# Minibinder mutations against a COQ10 START domain protein

The target was a bacterial coenzyme Q-binding protein, COQ10 START domain-containing.

Target sequence: MRSIERSAIVPYSAVAMYELVADIERYPDFLPWCEAACIVSRLDDKVIAGLTIGLGALRTTFTTSNKLAGPQAMIMSLVDGPFRFLEGRWRFDALGNSGCKVLLDMEFEFSSTAQDLLFGRAYELACNDLIGAFTLRARTLYDDRQPY

Starting minibinder: MSSFPSSREERRERAVLERAIREYRRQVREKRRRGEPVDFALIPHEVSPRLSDEGQMEMMEVIIEERARLAQ

This is the structural model for those sequences.
């Protein structure tokens, strides 16, 4: 089993960061290891999404259930895929009007020992970089280049 | 609450914040070497739950200041 526990302070509001994380279909635009993303269903505060991720020549597809508690949190659980276990929790704690503390907790284990040996570290590192990747995306979309 | 210069808890909170700021400035140096933006501060796992609300606001102000300084 692999686990990620990361937090950061970012100069984007909790709402802004939450909206980027909740917009799962856009993940392939800026997460290089994410090759495809689609919404399978959206009902109330629950989004079922399909994700295809790539590590070199190997690709894997999995389906997640995402409980939306915006703008404070999003909780991801495995529905189907090559994982024995996959769970993630995002939290966004507002810091004034223009910033927040972003927290990410993730745990995963591939179903196969061979897959874990081949992919486990690379996906762990990719997940460790998620807050930074979303913050760079925020810069691209919300560039605060106010006159003056 | 006492009028003493500082309490053990206040000293601990200040030390935690100062360590977080030092770590952020180290991250800035690394990001500059790689040509990356300085738009966020990773908080060490052992530090994150110990930052006060005021400390987190000060960290955000430091981040904003560094972004502005480097944009010059």
């Amino acid at each position: 089993m692999r686990s990620i526990e990361r937090s950061a302070i970012v100069p984007y509001s909790a709402v802004a960061m939450y909206e980027l994380v909740a917009d799962i279909e856009r993940y392939p635009d800026f997460l290089p290891w994410c090759e495809a993303a689609c919404i399978v269903s959206r009902l109330d505060d629950k989004v079922i999404a399909g994700l295809t991720i790539g590590l070199g020549a190997l690709r894997t597809t999995f389906t997640t259930s995402n409980k939306l508690a915006g703008p404070q949190a999003m909780i991801m659980s495995l529905v189907d895929g090559p994982f024995r276990f996959l769970e993630g929790r995002w939290r966004f704690d507002a810091l004034g009007n223009s910033g927040c503390k972003v927290l990410l907790d993730m745990e995963f284990e591939f179903s196969s020992t061979a897959q874990d040996l081949l992919f486990g570290r690379a996906y762990e590192l990719a997940c460790n970089d998620l807050i930074g990747a979303f913050t760079l995306r925020a810069r691209t979309l919300y560039d605060d280049r106010q006159p003056y | 609450m006492s009028s003493f210069p500082s309490s053990r808890e206040e000293r601990r909170e200040r030390a935690v914040l100062e360590r977080a700021i030092r770590e952020y400035r180290r991250q800035v140096r690394e990001k500059r070497r790689r040509g990356e933006p300085v738009d966020f501060a990773l908080i060490p796992h052992e530090v994150s739950p110990r930052l006060s609300d005021e400390g987190q606001m000060e960290m955000m102000e430091v981040i904003i200041e560094e972004r502005a300084r480097l944009a010059q």

All structures and binding changes here were predicted by computation, and none was confirmed by measurement.

## The binding loop and the second helix

In step 1, Pro44Met seemed to diminish predicted affinity sharply. Pro44, in the binder's loop, had made no steady target contact, yet the variant could not be placed reliably on the target. Proline restricts the backbone, so it may have held the loop in shape for its neighbours.

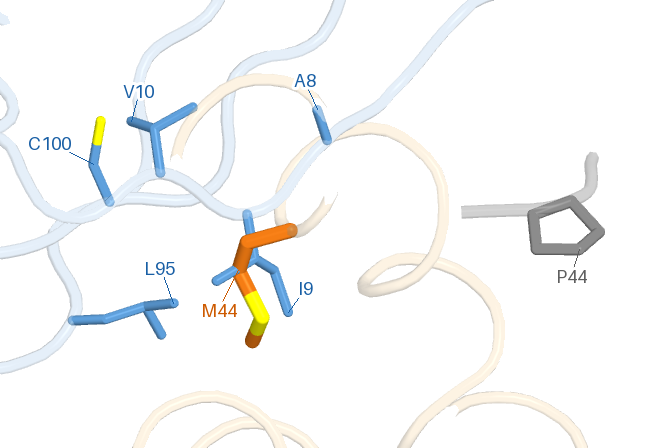
Pro44Met overlaid on the earlier pose near target Ala8, Ile9 and Val10, with the old side chain gray, the new one orange and target residues blue. Throughout, dashed lines are the polar contacts of just the one model drawn; the text goes by what most predictions agree on, which may be fewer bonds.

Step 2 tried Asp39Asn, and the computed call was much worse. Loop residue Asp39 had formed a salt bridge with target Arg139. Neutral Asn instead hydrogen-bonded to the backbone of target Gly132 and lay against Leu136. Binder Phe40 moved from target Gly132 and Thr135 to Pro11 and Arg139, and binder Ala41 lost its backbone hydrogen bond to target Ile9. In this background, the new contacts apparently did not repay the losses.

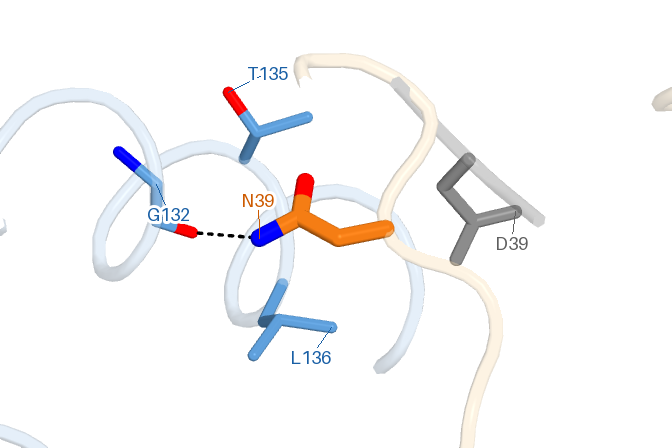
Asp39Asn beside target Gly132, Thr135 and Leu136, with the old binder overlaid on the new pose.

In step 3, predicted affinity for the Ile64Phe variant fell steeply. Ile64, on the binder's second helix, had only grazed target Pro11, and with Phe the binding mode became uncertain. So light a contact did not explain the drop.

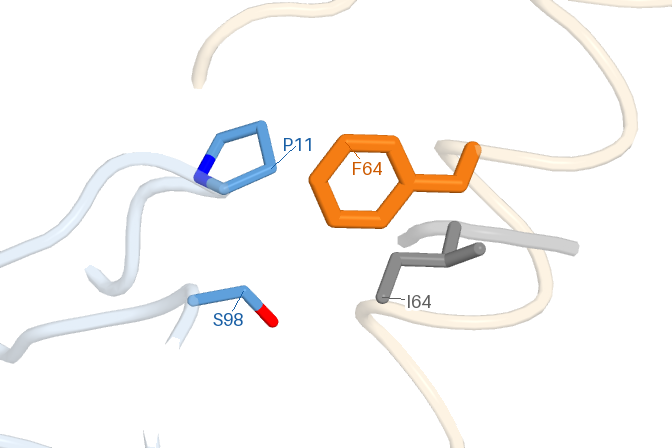
Ile64Phe near target Pro11 and Ser98.

With Ala41Asn, Ile43Leu, Met60Val and Arg67Tyr in step 4, the binder was predicted to hold the target far more loosely. Ala41 and Ile43 had paired their backbones with the target strand at Ile9 and Ser7. On the helix, Met60 had covered target Ile9, Leu95 and Gly99, and Arg67 had rested on Pro11. No dependable pose emerged, and no single mutation could be blamed.

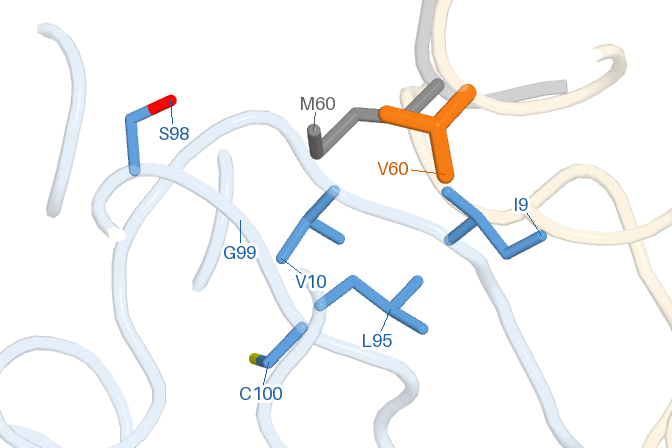
Met60Val overlaid on the earlier pose near target Ile9, Leu95 and Gly99.

Introducing Phe40Leu, Ser48Ala, Gln56Ile and Ile64Phe in step 5 greatly decreased predicted affinity and left the complex ill-defined. Phe40 had sat against target Val10, Gly132 and Thr135. Ser48 and Gln56 had both hydrogen-bonded to target Lys101, which Ala and Ile side chains cannot do. Ile64Phe had also been damaging alone, so the cost of the others was unknown.

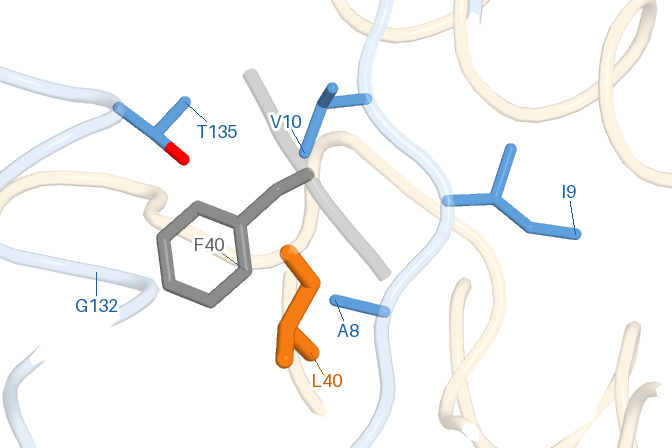
Phe40Leu overlaid on the earlier pose near target Val10, Gly132 and Thr135.

For Ile63Met in step 6, the predicted binding call was greatly weakened relative to the working design. Ile63 had nestled against target Ile9 and Pro11 from the second helix, whereas the Met variant found no convincing pose. A compact, branched side chain may have suited that nonpolar patch better than a flexible one.

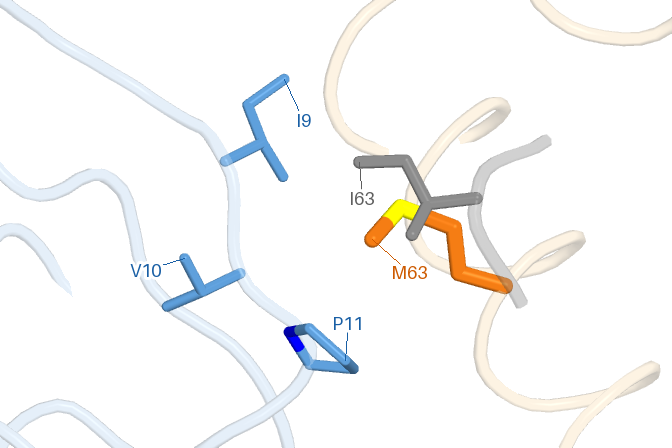
Ile63Met beside target Ile9, Val10 and Pro11.

In step 7, Ile64Tyr seemed to cut computed affinity heavily. Like Phe, Tyr replaced a glancing contact with target Pro11 and gave no trustworthy complex. An aromatic ring here may have disturbed the binder's own packing, though the target contacts could not show this.

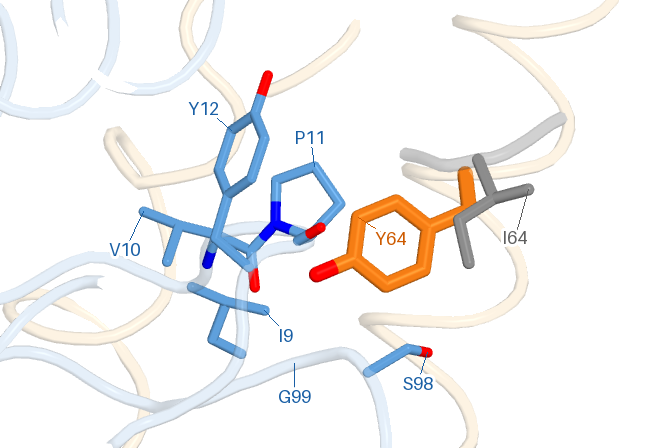
Ile64Tyr overlaid on the earlier pose near target Pro11, Tyr12 and Ser98.

## The loop along the target's helix and strand

Step 8 tried Asp39Phe, for which the modelled call was much worse. The ring spread over target Thr135, Leu136 and Arg139, but the salt bridge was gone, and binder Leu42 left target Arg6. Both neutral replacements had now fared poorly, suggesting that the starting loop relied on the charge pair.

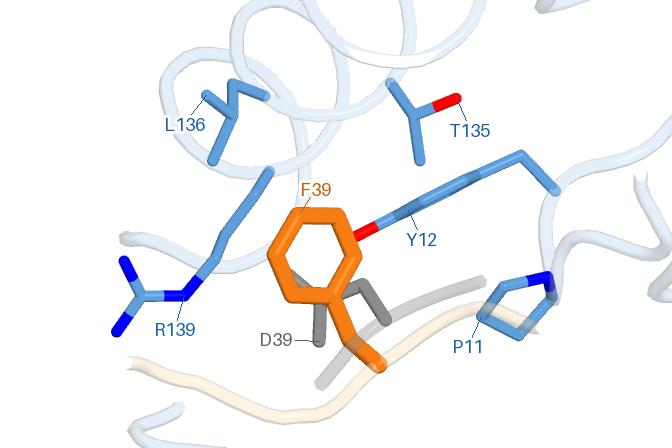
Asp39Phe beside target Thr135, Leu136 and Arg139.

In step 9, predicted affinity for the Ile43Val variant went down. Ile43 had lain along target Ser7, Ala8 and Ile9, with a backbone hydrogen bond to Ser7. Val, one carbon smaller, lost that bond and merely brushed the strand, while binder Leu42 lost target Arg6. The extra carbon probably helped seat the loop.

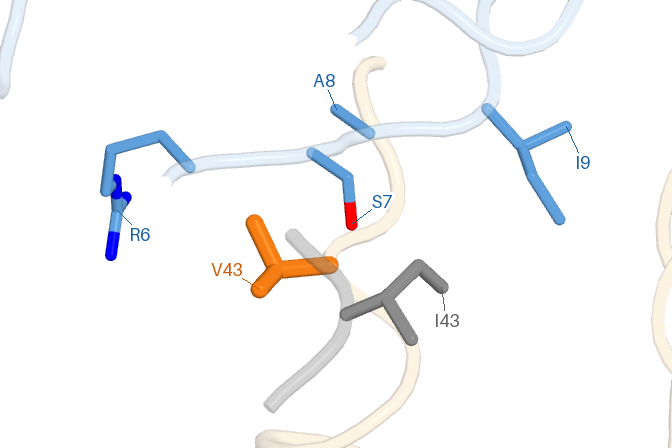
Ile43Val along target Arg6, Ser7, Ala8 and Ile9.

With Pro37Glu in step 10, the binder was expected to bind far more loosely. Pro37 had leaned on target Arg139 from the loop. Glu could in principle pair with that arginine, but no reliable pose was found. Proline's shape or stiffness may have mattered more than an added charge.

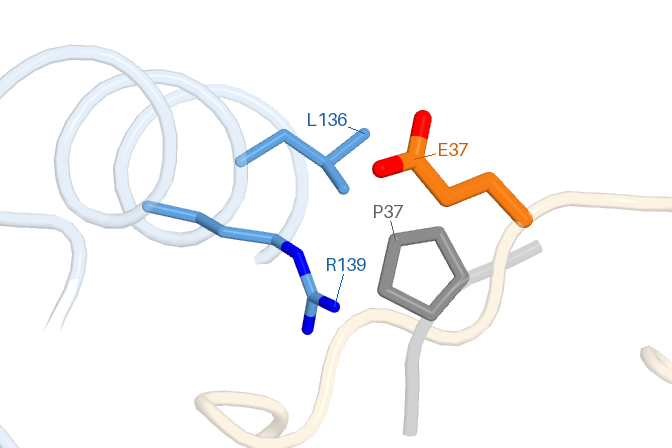
Pro37Glu overlaid on the earlier pose near target Leu136 and Arg139.

Introducing Leu42Tyr in step 11 increased predicted affinity. Leu42 had touched only target Arg6. Tyr kept that contact, added Ala8 and hydrogen-bonded to the backbone of Gly132, linking the target's strand and helix. That longer, polar-tipped reach apparently outweighed losing the contact between binder Ile43 and target Ala8 and the hydrogen bond from binder Gln56 to target Lys101. This variant became the working design.

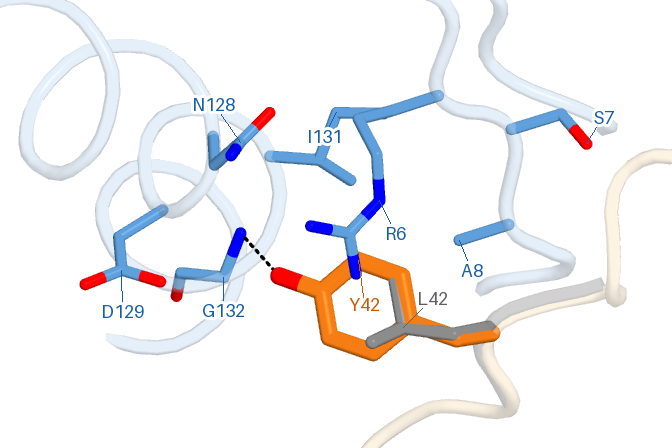
Leu42Tyr among target Arg6, Ala8 and Gly132.

## The strand face and the patch around target Pro11

Step 12 combined Ser48Trp, Met57Ile, Ile63Met and Arg67Lys, and predicted binding was greatly weakened relative to the working design. Ser48 had hydrogen-bonded to target Ser7 and Lys101, Met57 had covered Leu95 and Gly96, and Arg67 had by now formed a salt bridge with Asp143. The variant had no well-defined pose. Ile63Met had been costly alone, but its share here could not be separated.

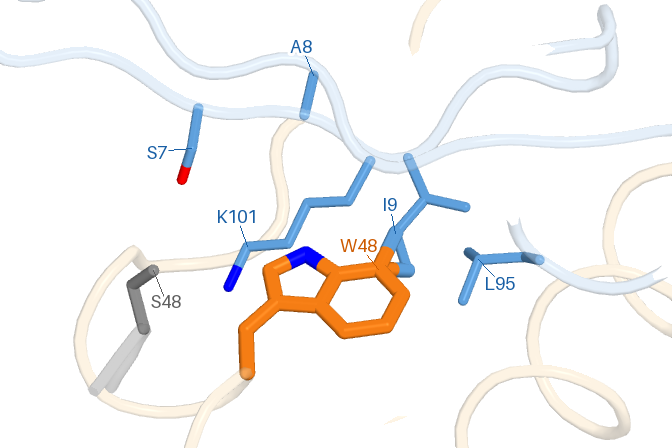
Ser48Trp near target Ser7, Ile9 and Lys101.

In step 13, Phe40Gln, Tyr42Phe, Ile43Thr and Ile64Ala together seemed to diminish modelled affinity severely. The set removed the ring lying on target Val10, Gly132 and Thr135, deleted the tyrosine hydroxyl, put a polar group against target Ile9 and shortened the side chain near Pro11. Any of these might have contributed to the uncertain pose.

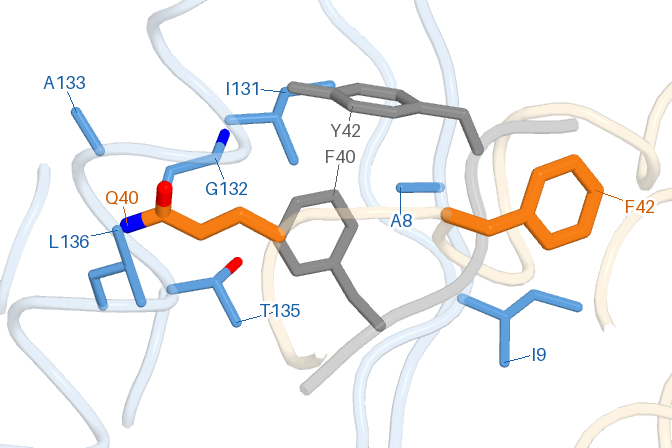
Phe40Gln and Tyr42Phe overlaid on the earlier pose near target Ala8, Gly132 and Thr135.

Step 14 combined Asp39Asn, Phe40Trp, His45Asn and Glu66Leu, and the computed call was better. Asn39 gave up the salt bridge to target Arg139 but escaped the like charge of Asp143, hydrogen-bonded to the Gly132 backbone and touched Thr135 and Leu136. Trp40 lay against target Pro11, Tyr12 and Arg139 and hydrogen-bonded to Asp143, which a Phe side chain cannot do. Asn45 lost the histidine's hydrogen bond to target Glu5, and position 66 made no steady contact before or after.

Asp39Asn alone had moved Phe40 toward the same patch, so Trp may have suited a shifted loop better, although no variant isolated its effect. All four mutations were carried forward.

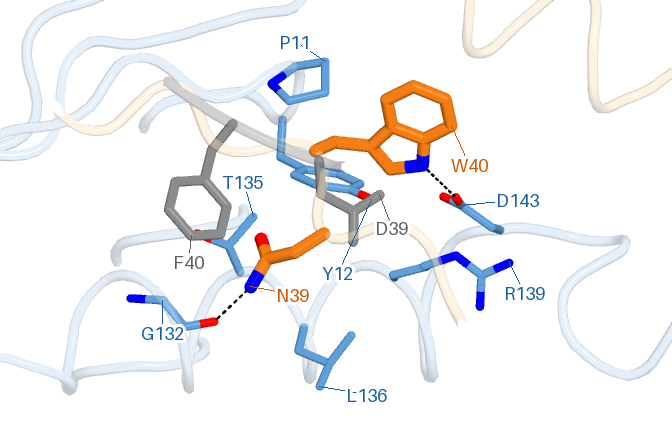
Phe40Trp and Asp39Asn among target Pro11, Tyr12, Gly132, Arg139 and Asp143.

Step 15 returned to Pro44Met, and predicted affinity dropped steeply. Pro44 now skimmed target Ser7, Ala8 and Arg6, and Met again left the pose unresolved. The same result in two backgrounds supported a role in shaping the loop.

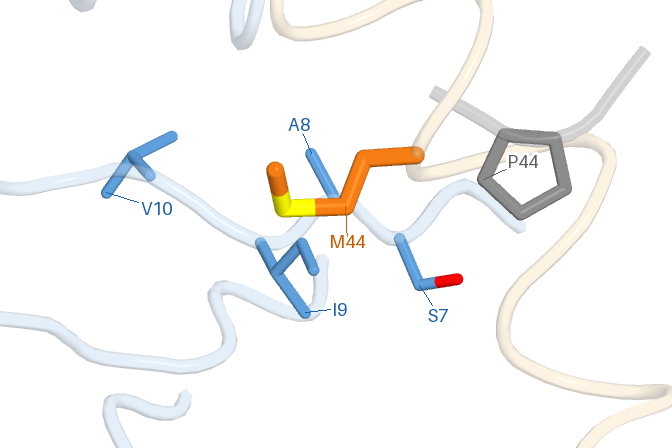
Pro44Met overlaid on the earlier pose along target Ser7, Ala8, Ile9 and Val10.

With Pro37Asn, Tyr42Asn, Arg50Ser and Arg67His in step 16, the binder was predicted to bind much more loosely. In the working design, Pro37 had touched target Leu136 and Arg139, Tyr42 had taken up backbone pairing with Ile9, and Arg50 had just reached Ser7. Arg67 had hydrogen-bonded to the target Pro11 backbone and paired with Asp143, a difficult task for the shorter, mostly neutral His. No credible pose remained to apportion the loss.

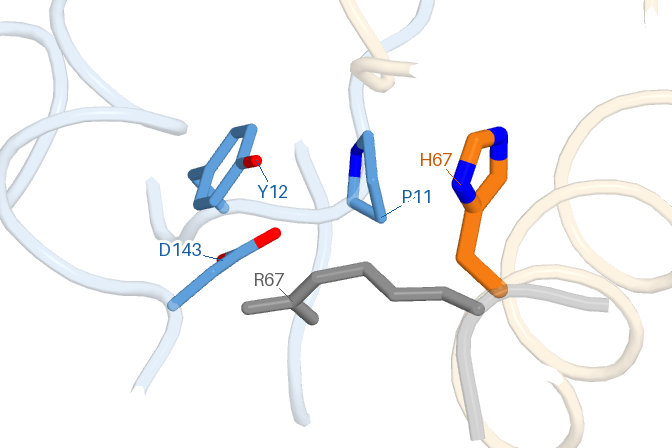
Arg67His overlaid on the earlier pose near target Pro11, Tyr12 and Asp143.

Introducing Arg8Glu, Asn39Asp, Tyr42Leu and Gln56Leu in step 17 greatly decreased predicted affinity. Position 8, on the binder's first helix, had no steady target contact either way. Asp39 regained the salt bridge with target Arg139 but lost Gly132, Thr135 and Leu136. Leu42 lacked the backbone bond to target Ile9 and only grazed the strand, while Leu56 traded Ile9 for Leu95. Restoring the charge pair was evidently not enough in this combination.

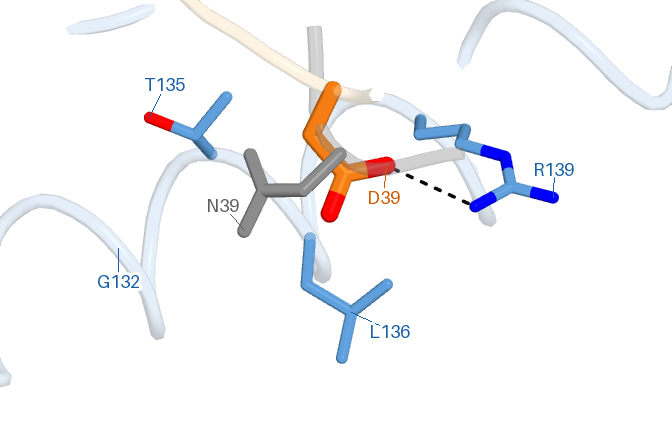
Asn39Asp near target Gly132, Thr135, Leu136 and Arg139.

## The whole interface

The best design was that of step 14, carrying Asp39Asn, Phe40Trp, Leu42Tyr, His45Asn and Glu66Leu. It was predicted to bind far better than the start, with a confidently modelled interface.

Final minibinder: MSSFPSSREERRERAVLERAIREYRRQVREKRRRGEPVNWAYIPNEVSPRLSDEGQMEMMEVIIELRARLAQ

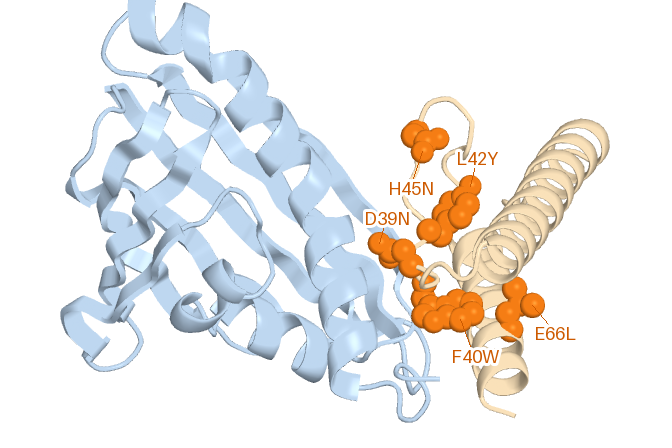
The final complex, with the target pale blue, the binder pale orange and side chains that differ from the start as orange spheres.

The predictions favored a binder loop running between the target's strand at Ala8 and Ile9 and its helix from Gly132 to Arg139. In that loop, they favored Tyr at 42, the only single mutation to improve the design, Ile over Val at 43, and prolines at 37 and 44. Binder position 39 depended on context: Asp was preferred in the starting loop, while Asn worked in a set that included Trp40, whose ring covered target Pro11 and Tyr12 and bonded to Asp143.

On the binder's second helix, the favored design placed nonpolar Met57, Met59, Met60 and Ile63 over the patch formed by target Ile9, Pro11 and Leu95. Gln56 lay against target Lys101, and the long, positive Arg67 reached Asp143. Of these positions, only 63 was tested alone.

The predictions argued against replacing either proline, Met at 63, aromatic rings at 64 and removing the charge at 39 by itself in the starting loop. Binder positions 44 and 64 showed that a residue with little target contact could still be costly to change.